Substitutions in a minibinder against a Palleronia protein

The target is a peptidase inhibitor I78 family protein from Palleronia.

Target sequence: MTNPIRFALVLSALGLAGCVDDTDMSSAAPDLVSQGEMPRFCRGAAAEEFSARPMDVITLPAEPDQGMYTVPGQIDDLFFYCTFSAEGRLVGVDRA

Starting binder sequence: QNPSSKKKEERRKRYFKVGRRLMKAFRRLLKKLGFSPEAQDEEVEELTTEALAELIKIAEKEGVDIEELFEKFIKELEKYAA

Co-folded model of the target and the binder:
Amino acid sequence: MTNPIRFALVLSALGLAGCVDDTDMSSAAPDLVSQGEMPRFCRGAAAEEFSARPMDVITLPAEPDQGMYTVPGQIDDLFFYCTFSAEGRLVGVDRA
Amino acid sequence: QNPSSKKKEERRKRYFKVGRRLMKAFRRLLKKLGFSPEAQDEEVEELTTEALAELIKIAEKEGVDIEELFEKFIKELEKYAA
Repeated sequence: MTNPIRFALVLSALGLAGCVDDTDMSSAAPDLVSQGEMPRFCRGAAAEEFSARPMDVITLPAEPDQGMYTVPGQIDDLFFYCTFSAEGRLVGVDRA
Repeated sequence: QNPSSKKKEERRKRYFKVGRRLMKAFRRLLKKLGFSPEAQDEEVEELTTEALAELIKIAEKEGVDIEELFEKFIKELEKYAA
């Protein structure tokens, strides 16, 4: 139950003391990534693609785009985006 | 390019800047809390991704400047790291 303590730390700094959804629902389906998990998955995929450490990768929330999802990202001066299908399958990681 | 597209691009650059600052702030906090270097690296990337997503969500929903939200967040975070 370490997640609630970490989550409370983050939310307390924002002044949000209300009801917090700390349910973490990860689908067991291979290759399918929920929209909320897309930035995390994209971070790992981009790190591998561009030979960077995941901690040096910044990803933004997934944006719906014509029935798919696009996750913008940056590694130092390199801008990139990950594309996920409507079902949540990683389609590609491309330089911007 | 139209002004709307340029404005969106500038907003994303601000988000990335906040993301880098969050990463540095979380790294300092975890170091003060005694996390090992390996645990710092793992936790920093998760915390940064989660916090950035929440700050962006609030900024877009409320129509406020994400840098302003970030400064409030860091101020609160420093209380726990003091």

All structures and outcomes here are computed rather than measured, so they are likely but unverified.

Problem: Does putting serine in place of the binder's Phe16 and leucine in place of its Arg20 help or hurt predicted binding?

Solution: It hurts greatly. In the starting design, Phe16 on helix 1 rests against a largely nonpolar target patch of Ile58, Leu60, Pro72, Gly73, Gln74 and Phe79, while Arg20 touches target Ile58 and hydrogen-bonds to target Gln74. The mutant cannot be placed reliably, probably because serine covers little surface and leucine cannot make that bond. The starting design remains the running best.

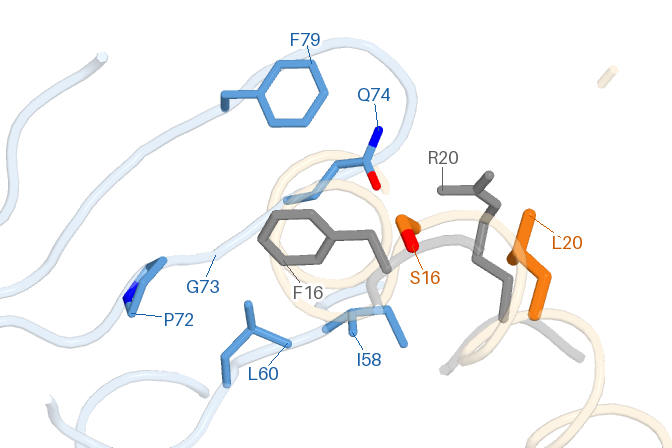
Serine in place of Phe16 and leucine in place of Arg20, overlaid on the earlier pose, with old side chains gray, new ones orange and target residues, including Ile58 and Gln74, blue. Dashes in these pictures mark polar contacts in a single prediction; only those that persist from model to model count as bonds in the text.

Problem: Is predicted binding lost with asparagine in place of Phe16 and valine in place of Met23?

Solution: Yes, it is predicted to decline sharply, and no dependable pose emerges. Polar asparagine replaces the ring, and valine shortens a helix 1 side chain that reached target Met55 and Ile58. Their effects cannot be separated here.

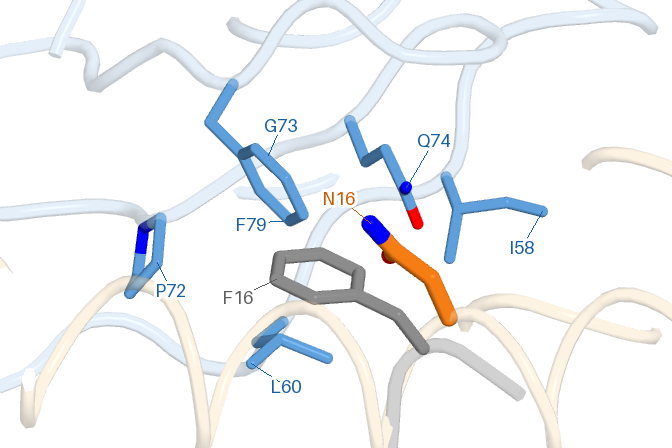
Asparagine in place of Phe16, overlaid on the earlier pose near target Leu60 and Phe79.

Problem: Which direction does modelled binding move with glutamine in place of Glu43 and leucine in place of Lys72?

Solution: Nowhere; the prediction stays flat. The binder shifts and loses the salt bridge from Glu43 on helix 2 to target Arg6, which therefore seems dispensable. Position 72 on helix 3 has no lasting contact before or after.

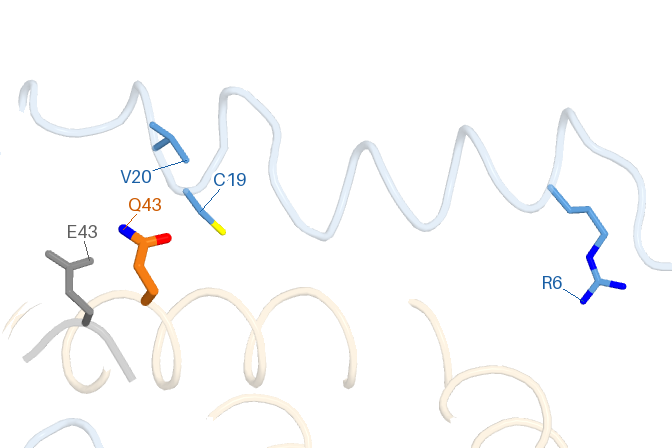
Glutamine in place of Glu43, with target Arg6, Cys19 and Val20.

Problem: Do phenylalanine in place of Glu76 and threonine in place of Tyr80 reduce the binder's predicted affinity?

Solution: No, the prediction is about the same. The pose moves, and these helix 3 positions release target Ala13, Leu9 and Ser12, suggesting that those contacts contribute little.

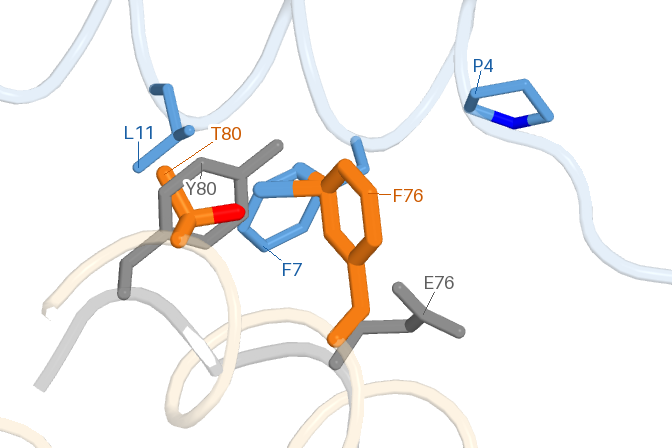
Phenylalanine in place of Glu76 and threonine in place of Tyr80, with the old binder overlaid on the new pose near target Phe7 and Leu11.

Problem: What is the computed binding outcome of histidine in place of Phe16 and tyrosine in place of the binder's Ile58?

Solution: A large predicted reduction, with no trustworthy pose. Binder Ile58 only grazed target Leu14 and Leu16. Histidine may be too polar for the patch that phenylalanine covered, although the bulky tyrosine could also contribute.

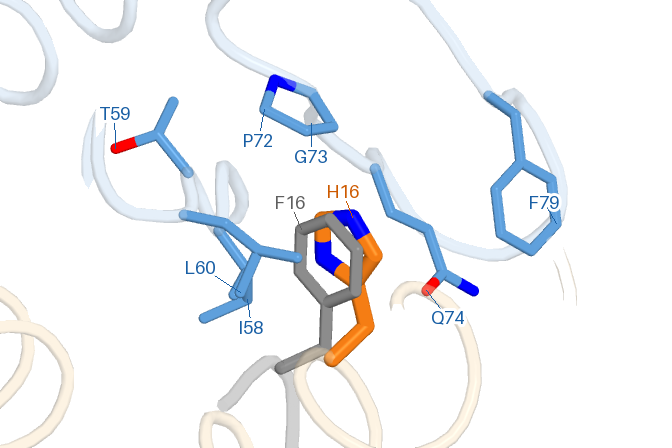
Histidine in place of Phe16, with target Ile58, Leu60 and Phe79.

Problem: Do glycine in place of Arg12 and isoleucine in place of Leu77 help or hurt?

Solution: They hurt predicted binding. Arg12 lay against target Leu60 and Pro72; glycine has no side chain to do so and may loosen helix 1. Position 77 loses a faint touch on target Ala13, and binder Thr49 loses its hydrogen bond to target Arg43.

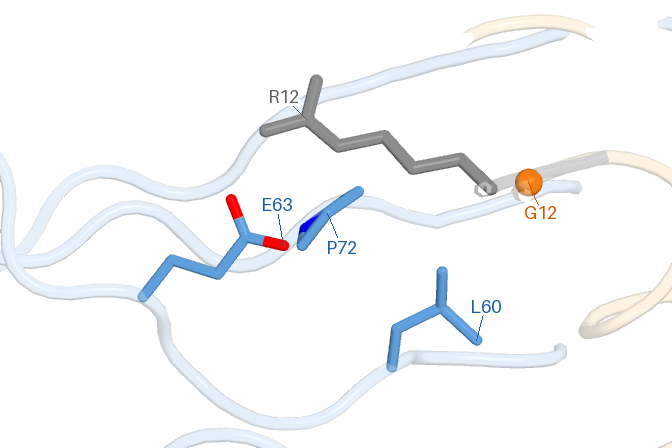
Glycine in place of Arg12, with target Leu60, Glu63 and Pro72.

Problem: Is modelled binding lost with phenylalanine in place of Leu52 and histidine in place of Leu77?

Solution: Yes, a steep decline is predicted. The pose shifts, but position 52 still meets target Leu60, and position 77 gives up only its brush with target Ala13. These contacts do not explain so large a loss.

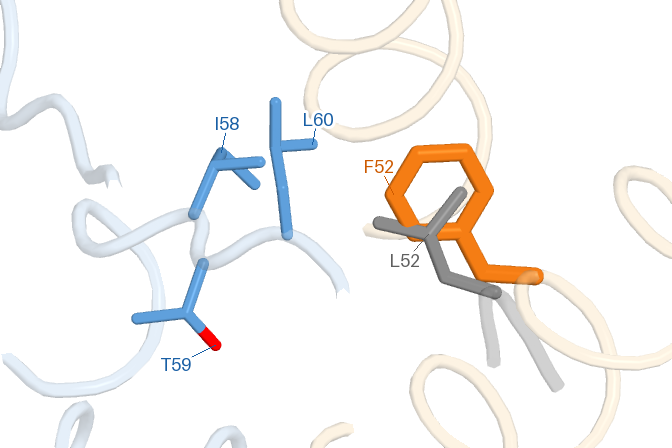
Phenylalanine in place of Leu52, with target Ile58, Thr59 and Leu60.

Problem: Which direction does predicted binding move with alanine in place of Glu45 and proline in place of Glu50?

Solution: Upward, by a large predicted margin. Glu45 on helix 2 formed a salt bridge with target Arg43. In the shifted pose, Ala45 nestles against target Arg43 and Pro54, with a backbone hydrogen bond to that arginine. Glu50 skimmed target Arg6, whereas proline makes no stable contact. Alanine may allow a closer approach, and proline may reshape the helix, but neither is tested alone. This mutant becomes the running best, and both substitutions carry forward.

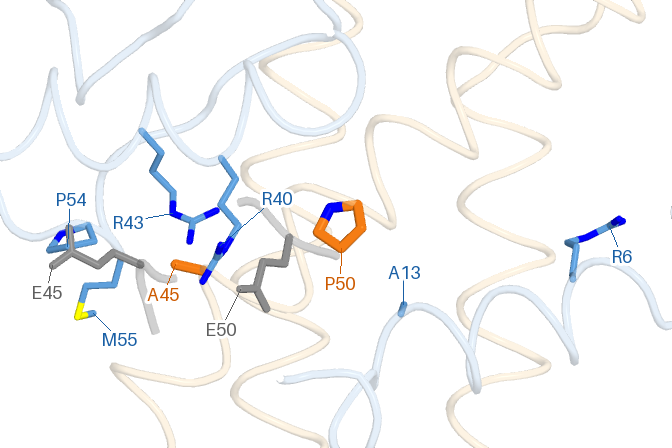
Alanine in place of Glu45 and proline in place of Glu50, with target Arg6, Arg43 and Pro54.

Problem: Do valine in place of Ala51 and alanine in place of Tyr80 reduce expected affinity?

Solution: No, it is predicted to hold. Neither position engages the target steadily before or after. The pose shifts and binder Arg27 reaches target Met55, but the running best is unchanged.

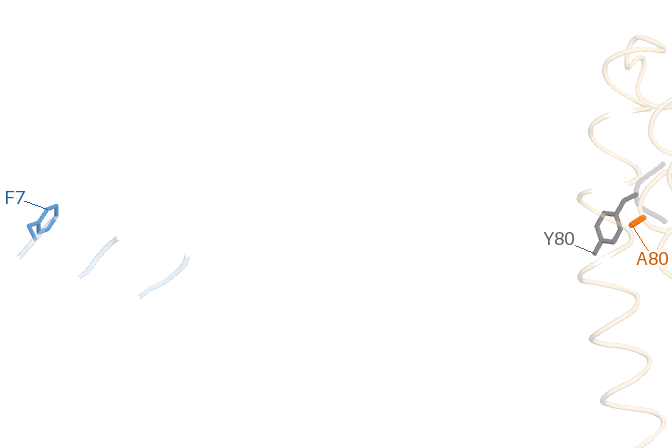
Alanine in place of Tyr80, with target Phe7.

Problem: What is the predicted binding outcome of alanine in place of both Lys79 and Tyr80?

Solution: No meaningful shift is predicted. Both sit near the end of helix 3 without persistent target contacts, so trimming them probably costs little.

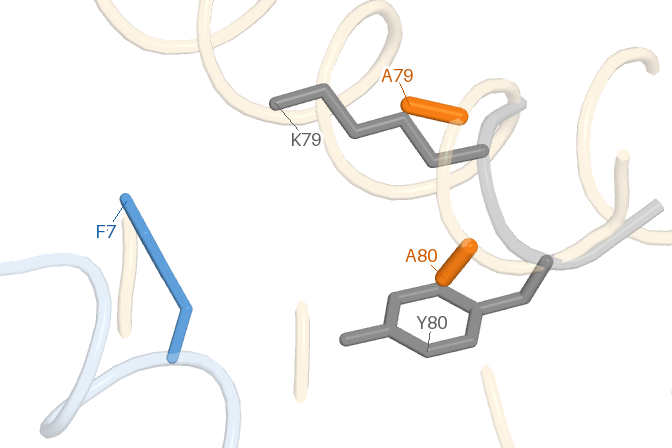
Alanine in place of Lys79 and Tyr80, with target Phe7.

Problem: Do threonine in place of Phe16 and valine in place of Thr49 help or hurt?

Solution: They hurt modelled binding badly. Thr16 hydrogen-bonds to target Gln74 but misses target Pro72, Gly73 and Phe79. As the pose shifts, binder Lys13 reaches target Phe79 and binder Arg20 loses its hydrogen bond. Val49 still touches target Pro39 but, lacking a hydroxyl, no longer bonds to target Arg43. Either substitution could be responsible.

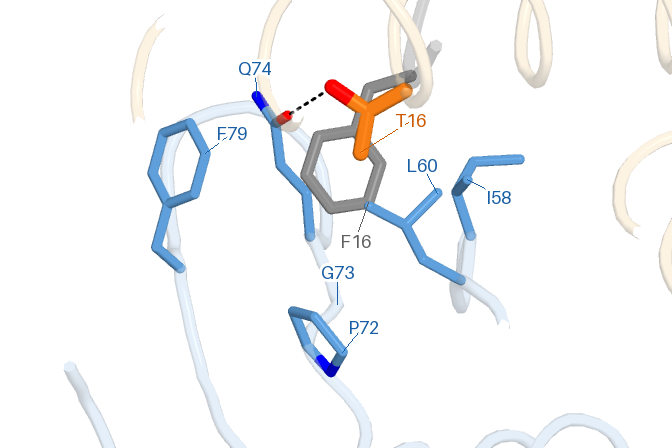
Threonine in place of Phe16, with target Pro72, Gln74 and Phe79.

Problem: Is computed binding lost with leucine in place of Arg20 and tyrosine in place of Ala53?

Solution: Yes, it is predicted to fall a long way. Leu20 keeps contact with target Ile58 but cannot hydrogen-bond to target Gln74. Tyr53 presses on target Pro61, which alanine only grazed, and binder Leu52 leaves target Leu60 in the altered pose. The missing bond and the added bulk are both plausible causes.

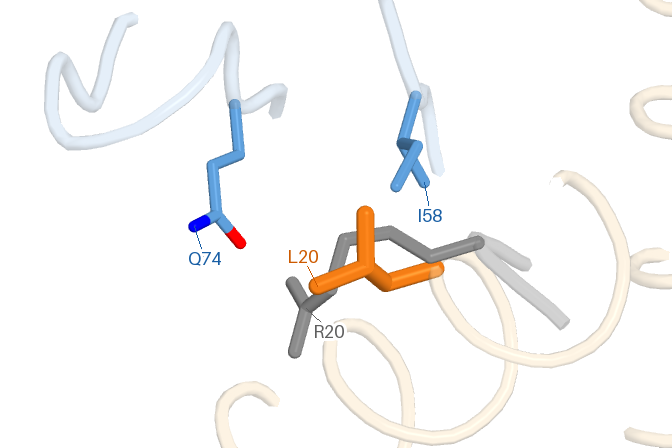
Leucine in place of Arg20, with target Ile58 and Gln74.

Problem: Which direction does expected binding move with aspartate in place of Thr49 and leucine in place of the binder's Ile58?

Solution: Downward, in the prediction. Asp49 gains a salt bridge to target Arg43 but leaves target Pro39. The binder shifts, its Ala45 and Glu46 lose their hydrogen bond and salt bridge to that arginine, and its Leu52 leaves target Leu60. The new charge pair apparently cannot replace this network. Binder position 58 remains without steady contact.

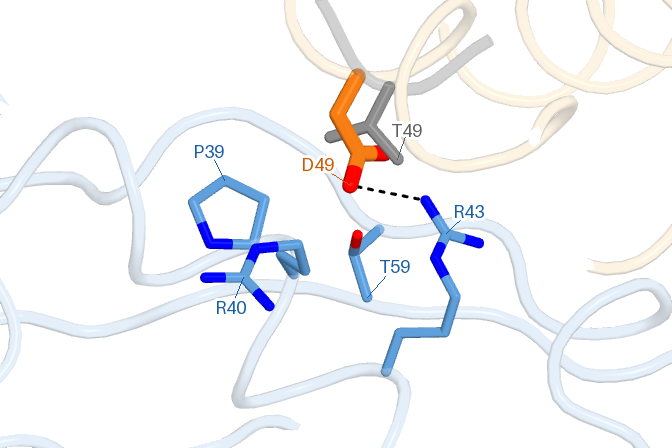
Aspartate in place of Thr49, with target Pro39 and Arg43.

Problem: Do valine in place of Ala51 and glutamate in place of Lys72 reduce modelled affinity?

Solution: No, they leave the prediction about as is. Val51 picks up target Val10 and Leu14, and other contacts form nearby. These gains may offset losing Lys72's hydrogen bond to target Thr2 and binder Leu52's contact with target Leu60.

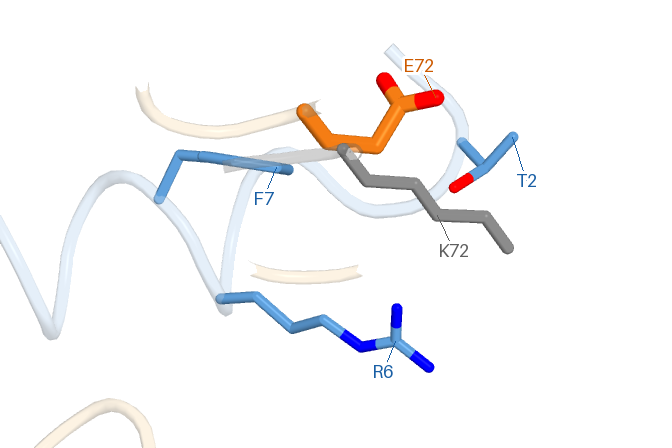
Glutamate in place of Lys72, with target Thr2, Arg6 and Phe7.

Problem: What is the computed binding outcome of glutamine in place of Glu46 and asparagine in place of Leu47?

Solution: A predicted reduction. Neutral Gln46 gives up the salt bridge to target Arg43, and binder Ala45 trades packing against that arginine for target Met55. Asn47 gains a hydrogen bond to the backbone of target Leu14, seemingly too little to compensate.

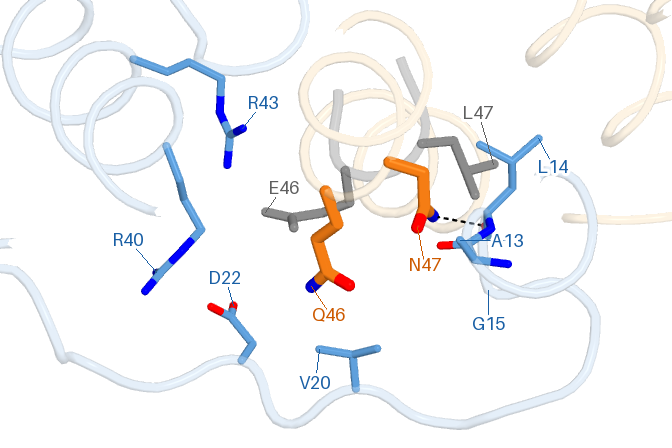
Glutamine in place of Glu46 and asparagine in place of Leu47, with target Leu14 and Arg43.

Problem: Do glutamine in place of Phe16 and methionine in place of Phe26 help or hurt?

Solution: They hurt predicted binding severely. Gln16 retains target Ile58, Leu60 and Gln74 but not Pro72, Gly73 or Phe79. The lost coverage is a likely cause, though position 26, which has no steady target contact, could affect the binder's fold.

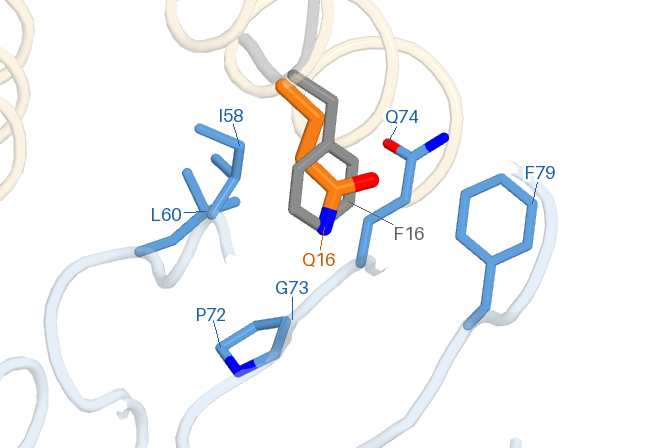
Glutamine in place of Phe16, with target Pro72, Gly73 and Phe79.

Problem: Is predicted binding lost with threonine in place of Glu46 and leucine in place of Ala53?

Solution: Yes, a decline is predicted. Leu53 fits against target Pro39, Leu60 and Pro61, but binder Leu52 leaves target Leu60, and short, neutral Thr46 scarcely reaches target Arg43. Extra packing appears not to replace the salt bridge.

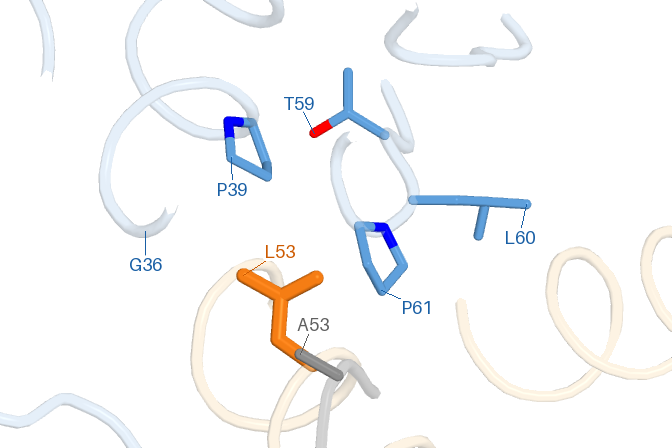
Leucine in place of Ala53, with target Pro39, Leu60 and Pro61.

Problem: Which direction does modelled binding move with alanine in place of both Met23 and Tyr80?

Solution: Upward, in the prediction. Met23 lay against target Met55 and Ile58, while Ala23 only brushes that methionine. Binder Arg27 and Val44 now meet it, perhaps because there is more room, though binder Arg20 leaves target Ile58. Position 80 has no lasting contact, and earlier mutants with alanine there were neutral, which points tentatively to position 23. This mutant becomes the running best.

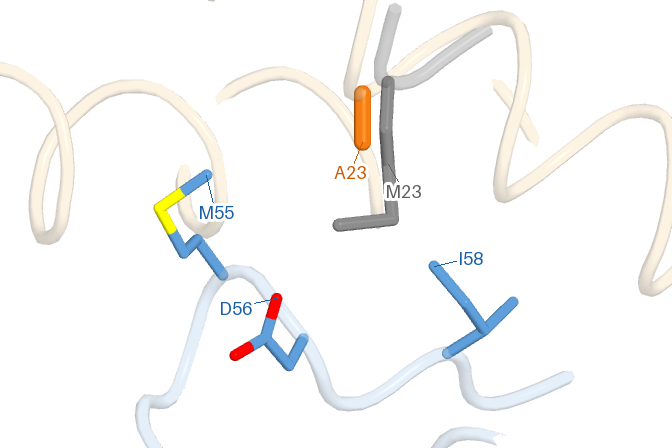
Alanine in place of Met23, with target Met55, Asp56 and Ile58.

The overall best has alanine in place of Met23, Glu45 and Tyr80, and proline in place of Glu50. It is predicted to bind far better than the start, with a confidently modelled interface.

Final binder sequence: QNPSSKKKEERRKRYFKVGRRLAKAFRRLLKKLGFSPEAQDEEVAELTTPALAELIKIAEKEGVDIEELFEKFIKELEKAAA

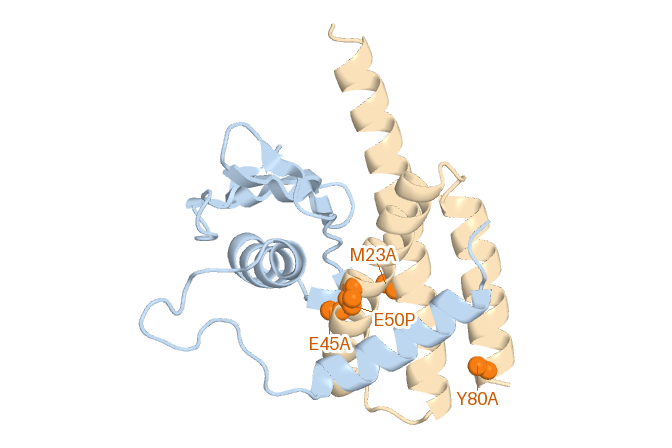
The final complex, with the target pale blue, the binder pale orange and side chains that differ from the start as orange spheres.

The predictions favor an interface carried by binder helices 1 and 2. On helix 1, they favor the large nonpolar ring of Phe16 over the target patch around Leu60, Pro72 and Phe79; every mutant replacing it with something smaller or more polar fares far worse. Long arginines flank it, with Arg12 reaching target Leu60, Pro72 and Glu63, and Arg20 hydrogen-bonding to target Gln74.

On helix 2, they favor surrounding target Arg43 with small Ala45, acidic Glu46 and hydroxyl-bearing Thr49, in the pose that appears when Ala45 and Pro50 arrive together. Near target Met55, a small residue at binder position 23 seems preferable, and binder positions 72, 76, 79 and 80 tolerate change.

Because the substitutions come in pairs, what to avoid is an inference, but the predictions disfavor removing those arginines, neutralizing Glu46, replacing Thr49, or adding bulk at binder positions 52 and 53.